Side-chain choices in a nanobody against a DUF4258 protein

The starting design is a nanobody that sits on a bacterial DUF4258 domain-containing protein, with CDR2 across the target's strands and CDR3 beside the start of a helix. Every structure and binding outcome described here is a computational prediction, not a measurement.

Target: MTGGDALDEFAFSRHAREEIQRRNIAESEVVAVLRQPEQVVPGHGGLQVYQSRIPVQGKQFLLRLVVNDAVDPAVVVTVYRTSKIDKYWRSE

Starting design: QVQLQESGGGLVQAGGSLRLSCAASGTTLSNALVGWYRQAPGKQREWVAGIYGGGYTYYADFVKGRFTISRDNAKNTVFLQMNSLKPEDTAVYYCNREDLTVTGKDDPWGKGTQVTVSS

In silico complex, binder last:
Amino acid sequence: MTGGDALDEFAFSRHAREEIQRRNIAESEVVAVLRQPEQVVPGHGGLQVYQSRIPVQGKQFLLRLVVNDAVDPAVVVTVYRTSKIDKYWRSE
Amino acid sequence: QVQLQESGGGLVQAGGSLRLSCAASGTTLSNALVGWYRQAPGKQREWVAGIYGGGYTYYADFVKGRFTISRDNAKNTVFLQMNSLKPEDTAVYYCNREDLTVTGKDDPWGKGTQVTVSS
Repeated sequence: MTGGDALDEFAFSRHAREEIQRRNIAESEVVAVLRQPEQVVPGHGGLQVYQSRIPVQGKQFLLRLVVNDAVDPAVVVTVYRTSKIDKYWRSE
Repeated sequence: QVQLQESGGGLVQAGGSLRLSCAASGTTLSNALVGWYRQAPGKQREWVAGIYGGGYTYYADFVKGRFTISRDNAKNTVFLQMNSLKPEDTAVYYCNREDLTVTGKDDPWGKGTQVTVSS
């Protein structure tokens, strides 16, 4: 089993790839969230947000992936990390 | 052959507004990811705003709330409405398209449209 399975199932926009690089987000963390998100919540425009809490240097962040999973392959539109976990986290 | 052409730039006083257009030929924009970018002299090109699919829009932190990206499918055109312009918005503005159904092919950058905001 290789990381290619996640890449085969998802297309990444150039913008998403640039944001991953610019924000120094580990590609392994992005793949982990795509495969096993802690939560999937509704986004704007009929998109979904795959999100998981991740520690970065001892501080908790929420990694959020904006995904159109209504197409095949699913499309990762953008990626960002935020310390404002309570703003986005569902309490279930 | 995909061609995107930027227009609508000009000289405007601070606090003013401009509406930029990104017209496409040789492709449709209805299901593409289209972004607006800008480049000031001596600086790297930076992303400003994007629109995807039927209506997902997103913005760089520095322009959120002042700019609105939209699409008119009948005209095959994406717009950037820029309000409350500041001198630091002075740059050449570019649009660029990504067709997420075709891997490994980047559209070339156009000539852009100059936006100049005077104080």

Numbering is sequential along each chain and follows no antibody scheme. In CDR2, Y52 lies against target L47, N68 and V77 and hydrogen-bonds to N68. Binder Y56 covers target H44, L47, V66 and V77, while binder Y58 meets target H15, V77 and T78. In CDR3, N96 and E98 hydrogen-bond to target R14, and L100 touches target S13 and V75. Framework W47 rests on target H15. Mutations always refer to the binder and are made on the working design, the best one so far.

1. What happens when Y52N replaces a CDR2 ring with a small amide? Result: The mutation is predicted to weaken binding. No reliable pose emerges, but asparagine probably cannot cover target L47 and V77 as tyrosine does.

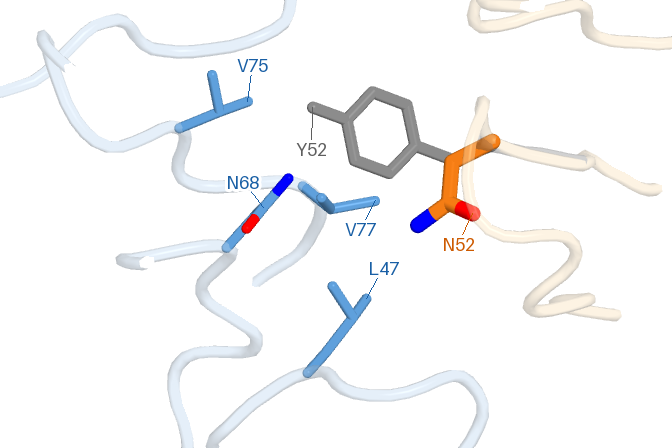
Y52N is overlaid on the earlier pose, with the old side chain gray, the new one orange, and target L47, N68, V75 and V77 blue. Each close-up shows one of several predicted models, with close polar atoms joined by dashes; only those that persist from model to model count as bonds in the text.

2. How does L33F/Y52L fare, adding a ring in CDR1 and removing one in CDR2? Result: This candidate underperforms severely in silico. Binder L33 only grazes target S13 and V77, so losing the well-connected Y52 is the likelier cause, although the complex cannot be modelled reliably and the effects are not separated.

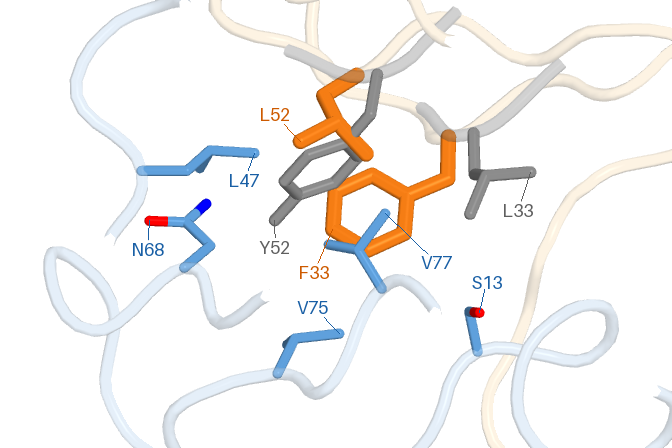
L33F/Y52L is shown with target S13, L47, N68, V75 and V77.

3. What does Y58R/L100R do by placing arginines in CDR2 and CDR3? Result: The pair is predicted to be damaging. Flexible, charged side chains may suit the surface around target V77 and V75 poorly, but there is no dependable pose, and neither mutation can be blamed alone.

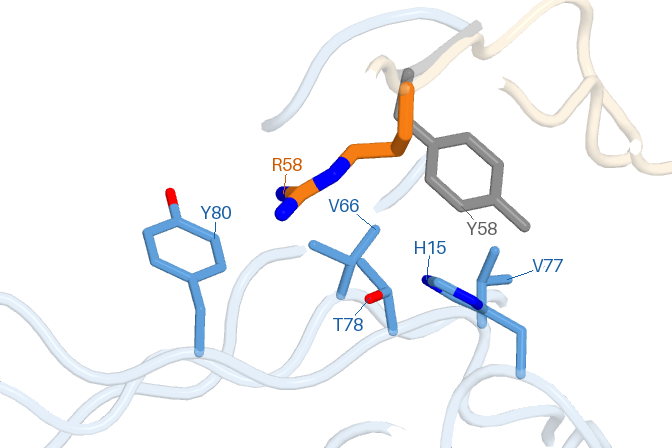
Y58R is overlaid on the earlier pose near target H15, V77 and T78.

4. What follows when E98D shortens an acidic CDR3 side chain? Result: Binding is predicted to strengthen, and E98D enters the working design. Aspartate keeps the contact with target S13 and the hydrogen bond to the R14 backbone, while giving up packing against R14. The shorter chain may hold that bond with less loss of flexibility.

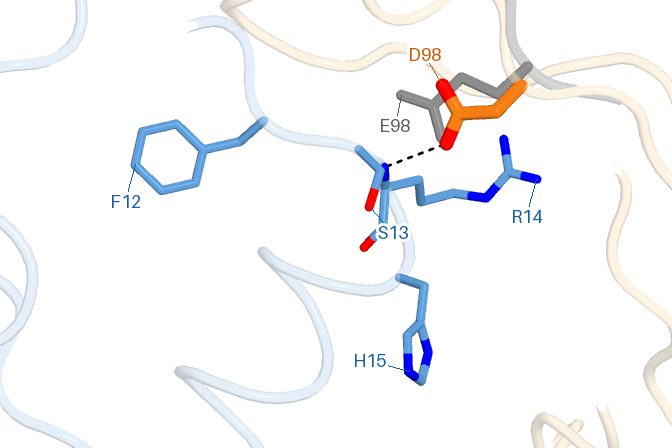
E98D is shown beside target F12, S13, R14 and H15.

5. How does Y58T, a small branched residue in CDR2, compare? Result: It is predicted to weaken binding sharply. The candidate has no trustworthy pose; threonine is probably too short to span target H15, V77 and T78.

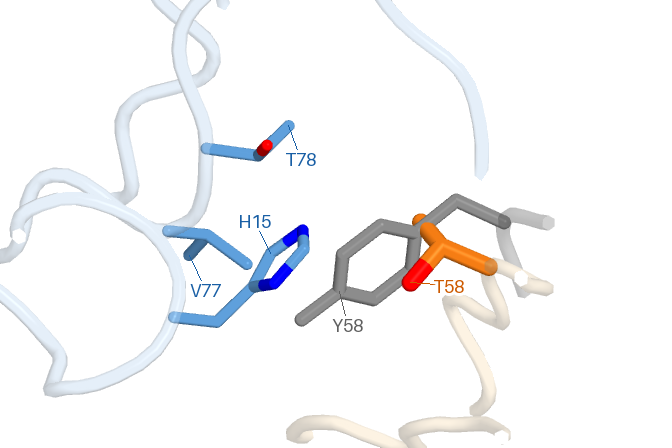
Y58T is shown with target H15, V77 and T78.

6. What is the effect of V102K, which adds a positive charge to CDR3? Result: The candidate outperforms in silico and becomes the working design. Valine has no lasting target contact, whereas lysine forms a salt bridge with target D8. That attraction plausibly outweighs a new close approach between binder R45 and the similarly charged target R14.

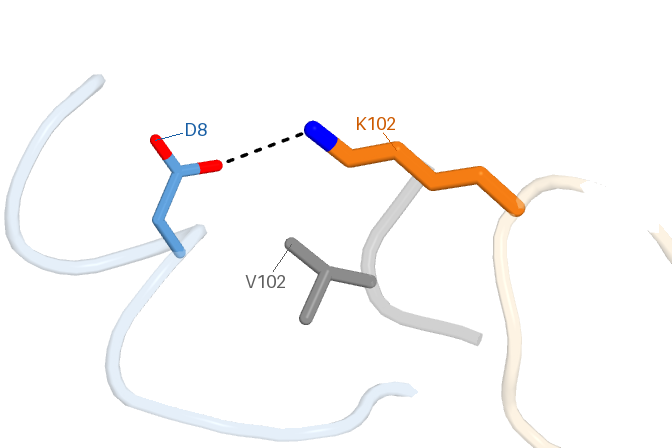
V102K is shown near target D8, with the old binder overlaid on the new pose.

7. What comes of Y52I/L100I, which puts isoleucine in both CDR2 and CDR3? Result: The combination is predicted to be very damaging. Binder I52 retains only packing on target N68, and residue 100 moves from target S13 and V75 to R17. Binder Y56 also leaves target V66 and V77, suggesting a wider disruption that cannot be assigned to either mutation alone.

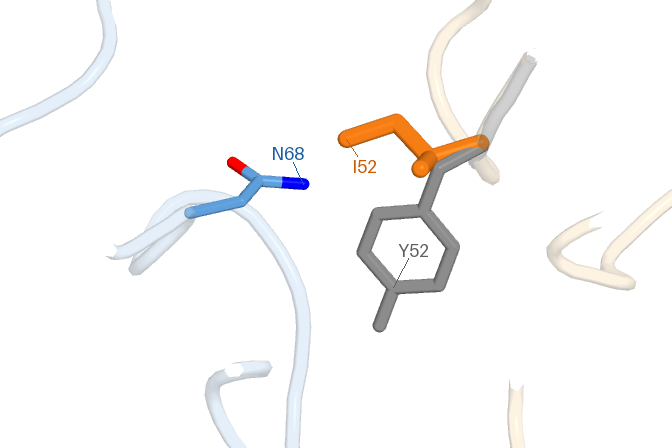
Y52I is shown near target N68, with the old binder overlaid on the new pose.

8. How does Y56Q fare, exchanging a CDR2 ring for a flexible amide? Result: Predicted binding is much weaker. Glutamine stays on target L47 but trades H44, V66 and V77 for G45, G46 and N68. It hydrogen-bonds to target N68 while binder Y52 loses its own bond there, so the new polar contact seems a poor return for the lost packing.

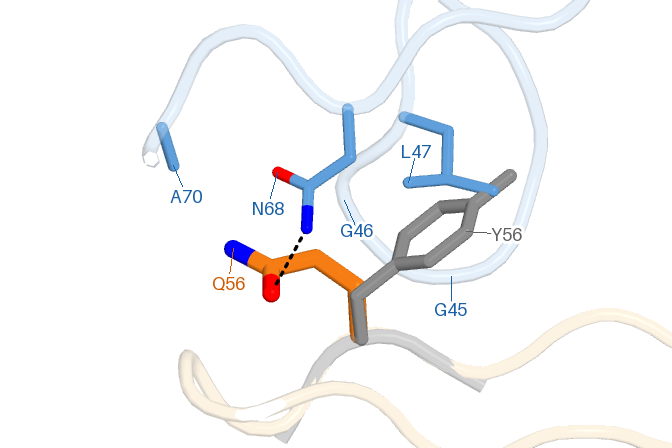
Y56Q is shown with target G45, G46, L47 and N68, with the old binder overlaid on the new pose.

9. What happens when Y52F removes only the hydroxyl? Result: The candidate underperforms by a wide margin in silico. Phenylalanine still touches target N68, V75 and V77, but loses L47 and the hydrogen bond to N68. The pose shifts, and binder Y56 comes off target H44 and V66. The hydroxyl therefore appears to help position the whole loop.

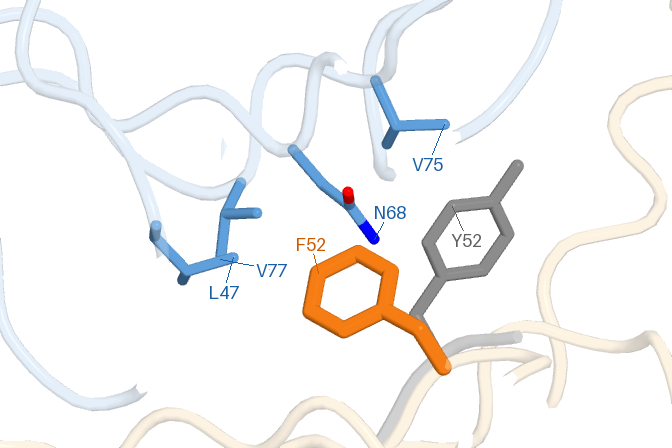
Y52F is shown with target L47, N68, V75 and V77, with the old binder overlaid on the new pose.

10. What does Y56S do by shrinking this CDR2 residue to serine? Result: It is predicted to be highly damaging. Serine hydrogen-bonds to the target G45 backbone and keeps L47, but loses H44, V66 and V77. The binder shifts and its Y52 loses the bond to target N68, as with glutamine, suggesting that these tyrosines support each other.

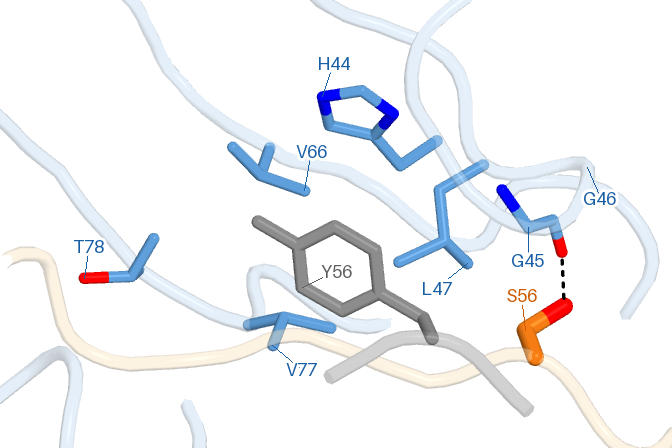
Y56S is shown with target H44, G45, L47, V66 and V77.

11. How does the reversion D98E behave now that binder K102 is present? Result: It underperforms in silico, so D98 stays. Glutamate again packs against target R14, binder N96 regains its hydrogen bond there, and binder R45 moves away from that like charge. These changes look helpful and do not explain the outcome, which nonetheless agrees with candidate 4.

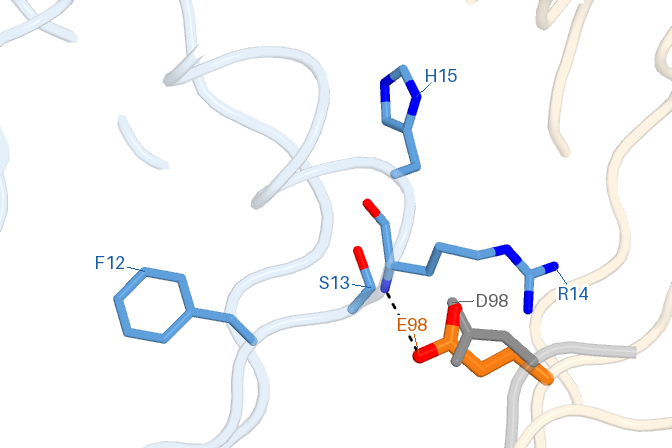
D98E is shown beside target F12, S13, R14 and H15.

12. What does Y52L do without an accompanying CDR1 mutation? Result: Binding is predicted to weaken greatly, and no credible pose is found. Leucine is hydrophobic, but it presumably cannot replace a ring that covers target L47, V75 and V77 while presenting a hydroxyl to N68.

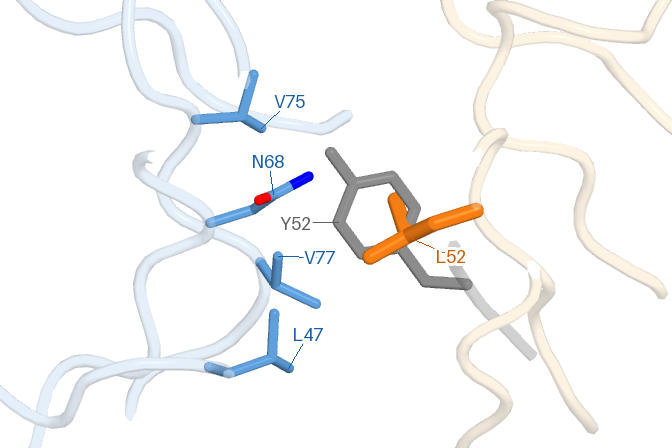
Y52L is shown with target L47, N68, V75 and V77.

13. How does Y52T compare, offering a hydroxyl on a shorter side chain? Result: A large loss of binding is predicted. Threonine merely brushes target L47, and its hydroxyl apparently cannot reach N68. The loss spreads along CDR2, as Y56 leaves target V66 and V77 and Y58 leaves target T78.

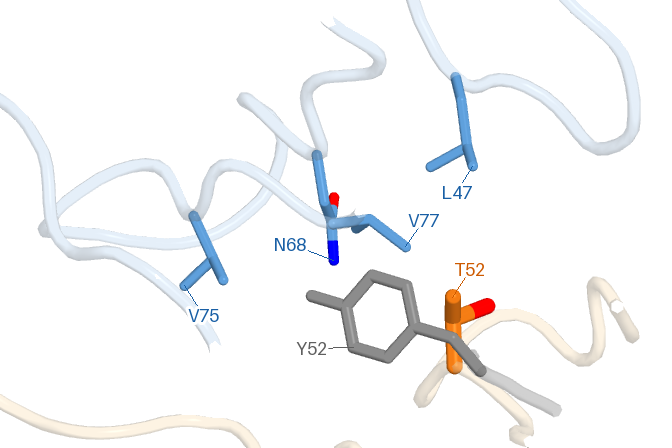
Y52T is shown with target L47, N68, V75 and V77.

14. What follows from Y52M, with its long, flexible, nonpolar side chain? Result: This candidate heavily underperforms in silico and cannot be placed reliably on the target. Like every other replacement tried here, methionine lacks the combination of ring and hydroxyl, which is the likely problem.

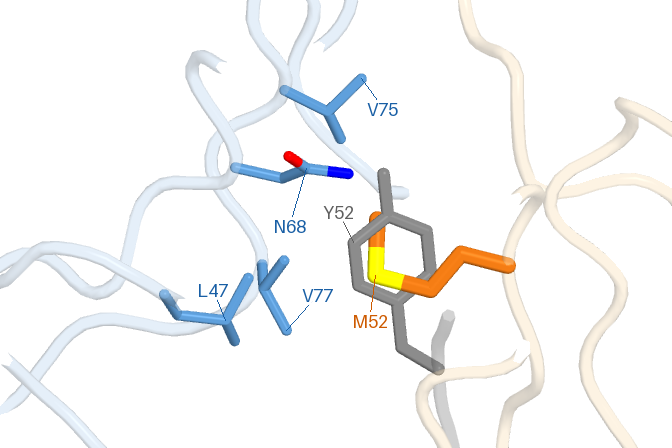
Y52M is shown with target L47, N68, V75 and V77.

15. What is the effect of Y58W/T101S, enlarging a CDR2 ring and trimming a CDR3 residue? Result: The pair is predicted to be advantageous, and both mutations join the working design. Tryptophan preserves the packing on target H15, V77 and T78 and adds a hydrogen bond to H15. Binder residue 101 has no persistent target contact before or after, so tryptophan is the more plausible contributor, though no candidate isolates it.

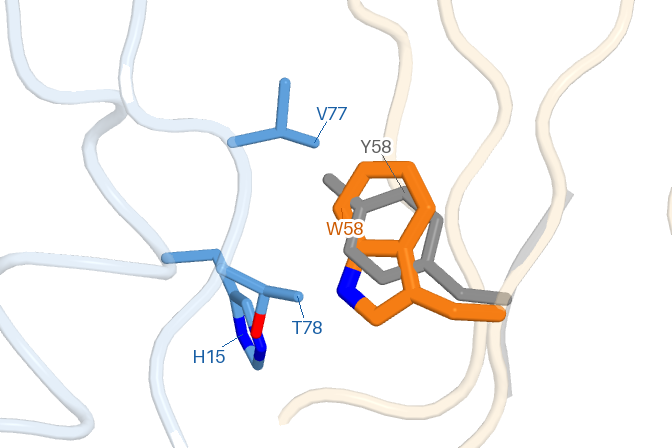
Y58W is shown with target H15, V77 and T78.

16. What happens when D106E lengthens an acidic residue in CDR3? Result: The mutation is predicted to weaken binding. Aspartate hardly reaches target R14, whereas glutamate forms a salt bridge with it, and binder D98 gains packing there too. The contacts offer no clear reason for the decline.

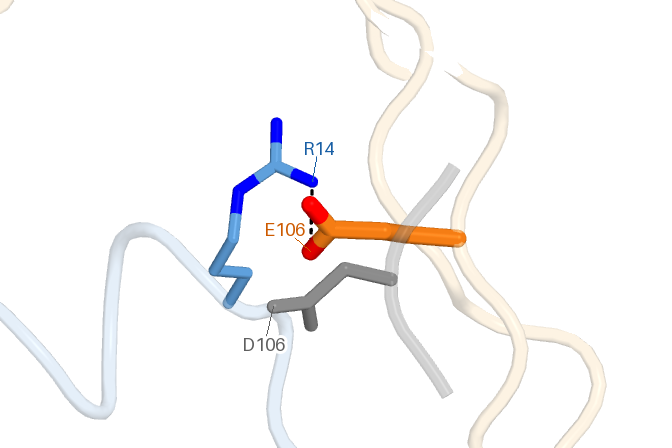
D106E is shown with target R14.

17. How does D107T fare, removing the neighbouring CDR3 charge? Result: It underperforms in silico. Both side chains only skim target R14, and binder D98 again gains packing on that residue, leaving the cause unclear.

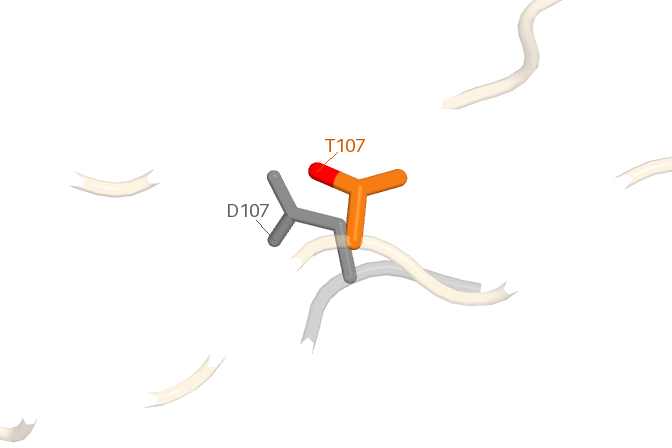
D107T is shown with no target residue close enough to draw.

The best design overall is candidate 15, which carries Y58W/E98D/T101S/V102K. It far outperforms the starting design in silico, and its interface is predicted with moderate confidence.

Final design: QVQLQESGGGLVQAGGSLRLSCAASGTTLSNALVGWYRQAPGKQREWVAGIYGGGYTWYADFVKGRFTISRDNAKNTVFLQMNSLKPEDTAVYYCNRDDLSKTGKDDPWGKGTQVTVSS

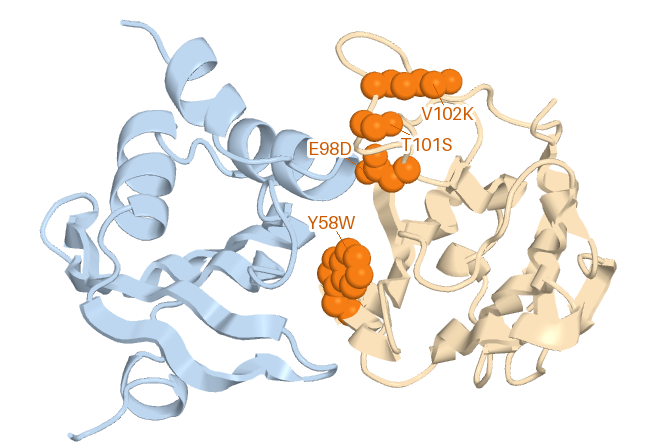
The final complex is shown with the target pale blue, the binder pale orange and the side chains that differ from the start as orange spheres.

The predictions favor an aromatic CDR2 spread over the target's hydrophobic patch around L47, V66 and V77. Binder position 52 needs tyrosine, apparently both for its ring and for its hydrogen bond to target N68. Position 56 favors tyrosine over smaller polar residues. Position 58 suits a large aromatic against target H15, V77 and T78, with tryptophan in the best design.

In CDR3, the predictions favor a short acid at position 98, bonded to the target R14 backbone. They also favor lysine at 102, although its salt bridge to target D8 is not among the final model's main contacts. Binder L100 against target S13 and V75, framework W47 against target H15, and framework W109 against target R14 complete the interface. The changes to avoid are removing the hydroxyl at binder position 52, replacing CDR2 rings with nonaromatic side chains, lengthening the acids at 98 or 106, and exchanging the acid at 107 for threonine.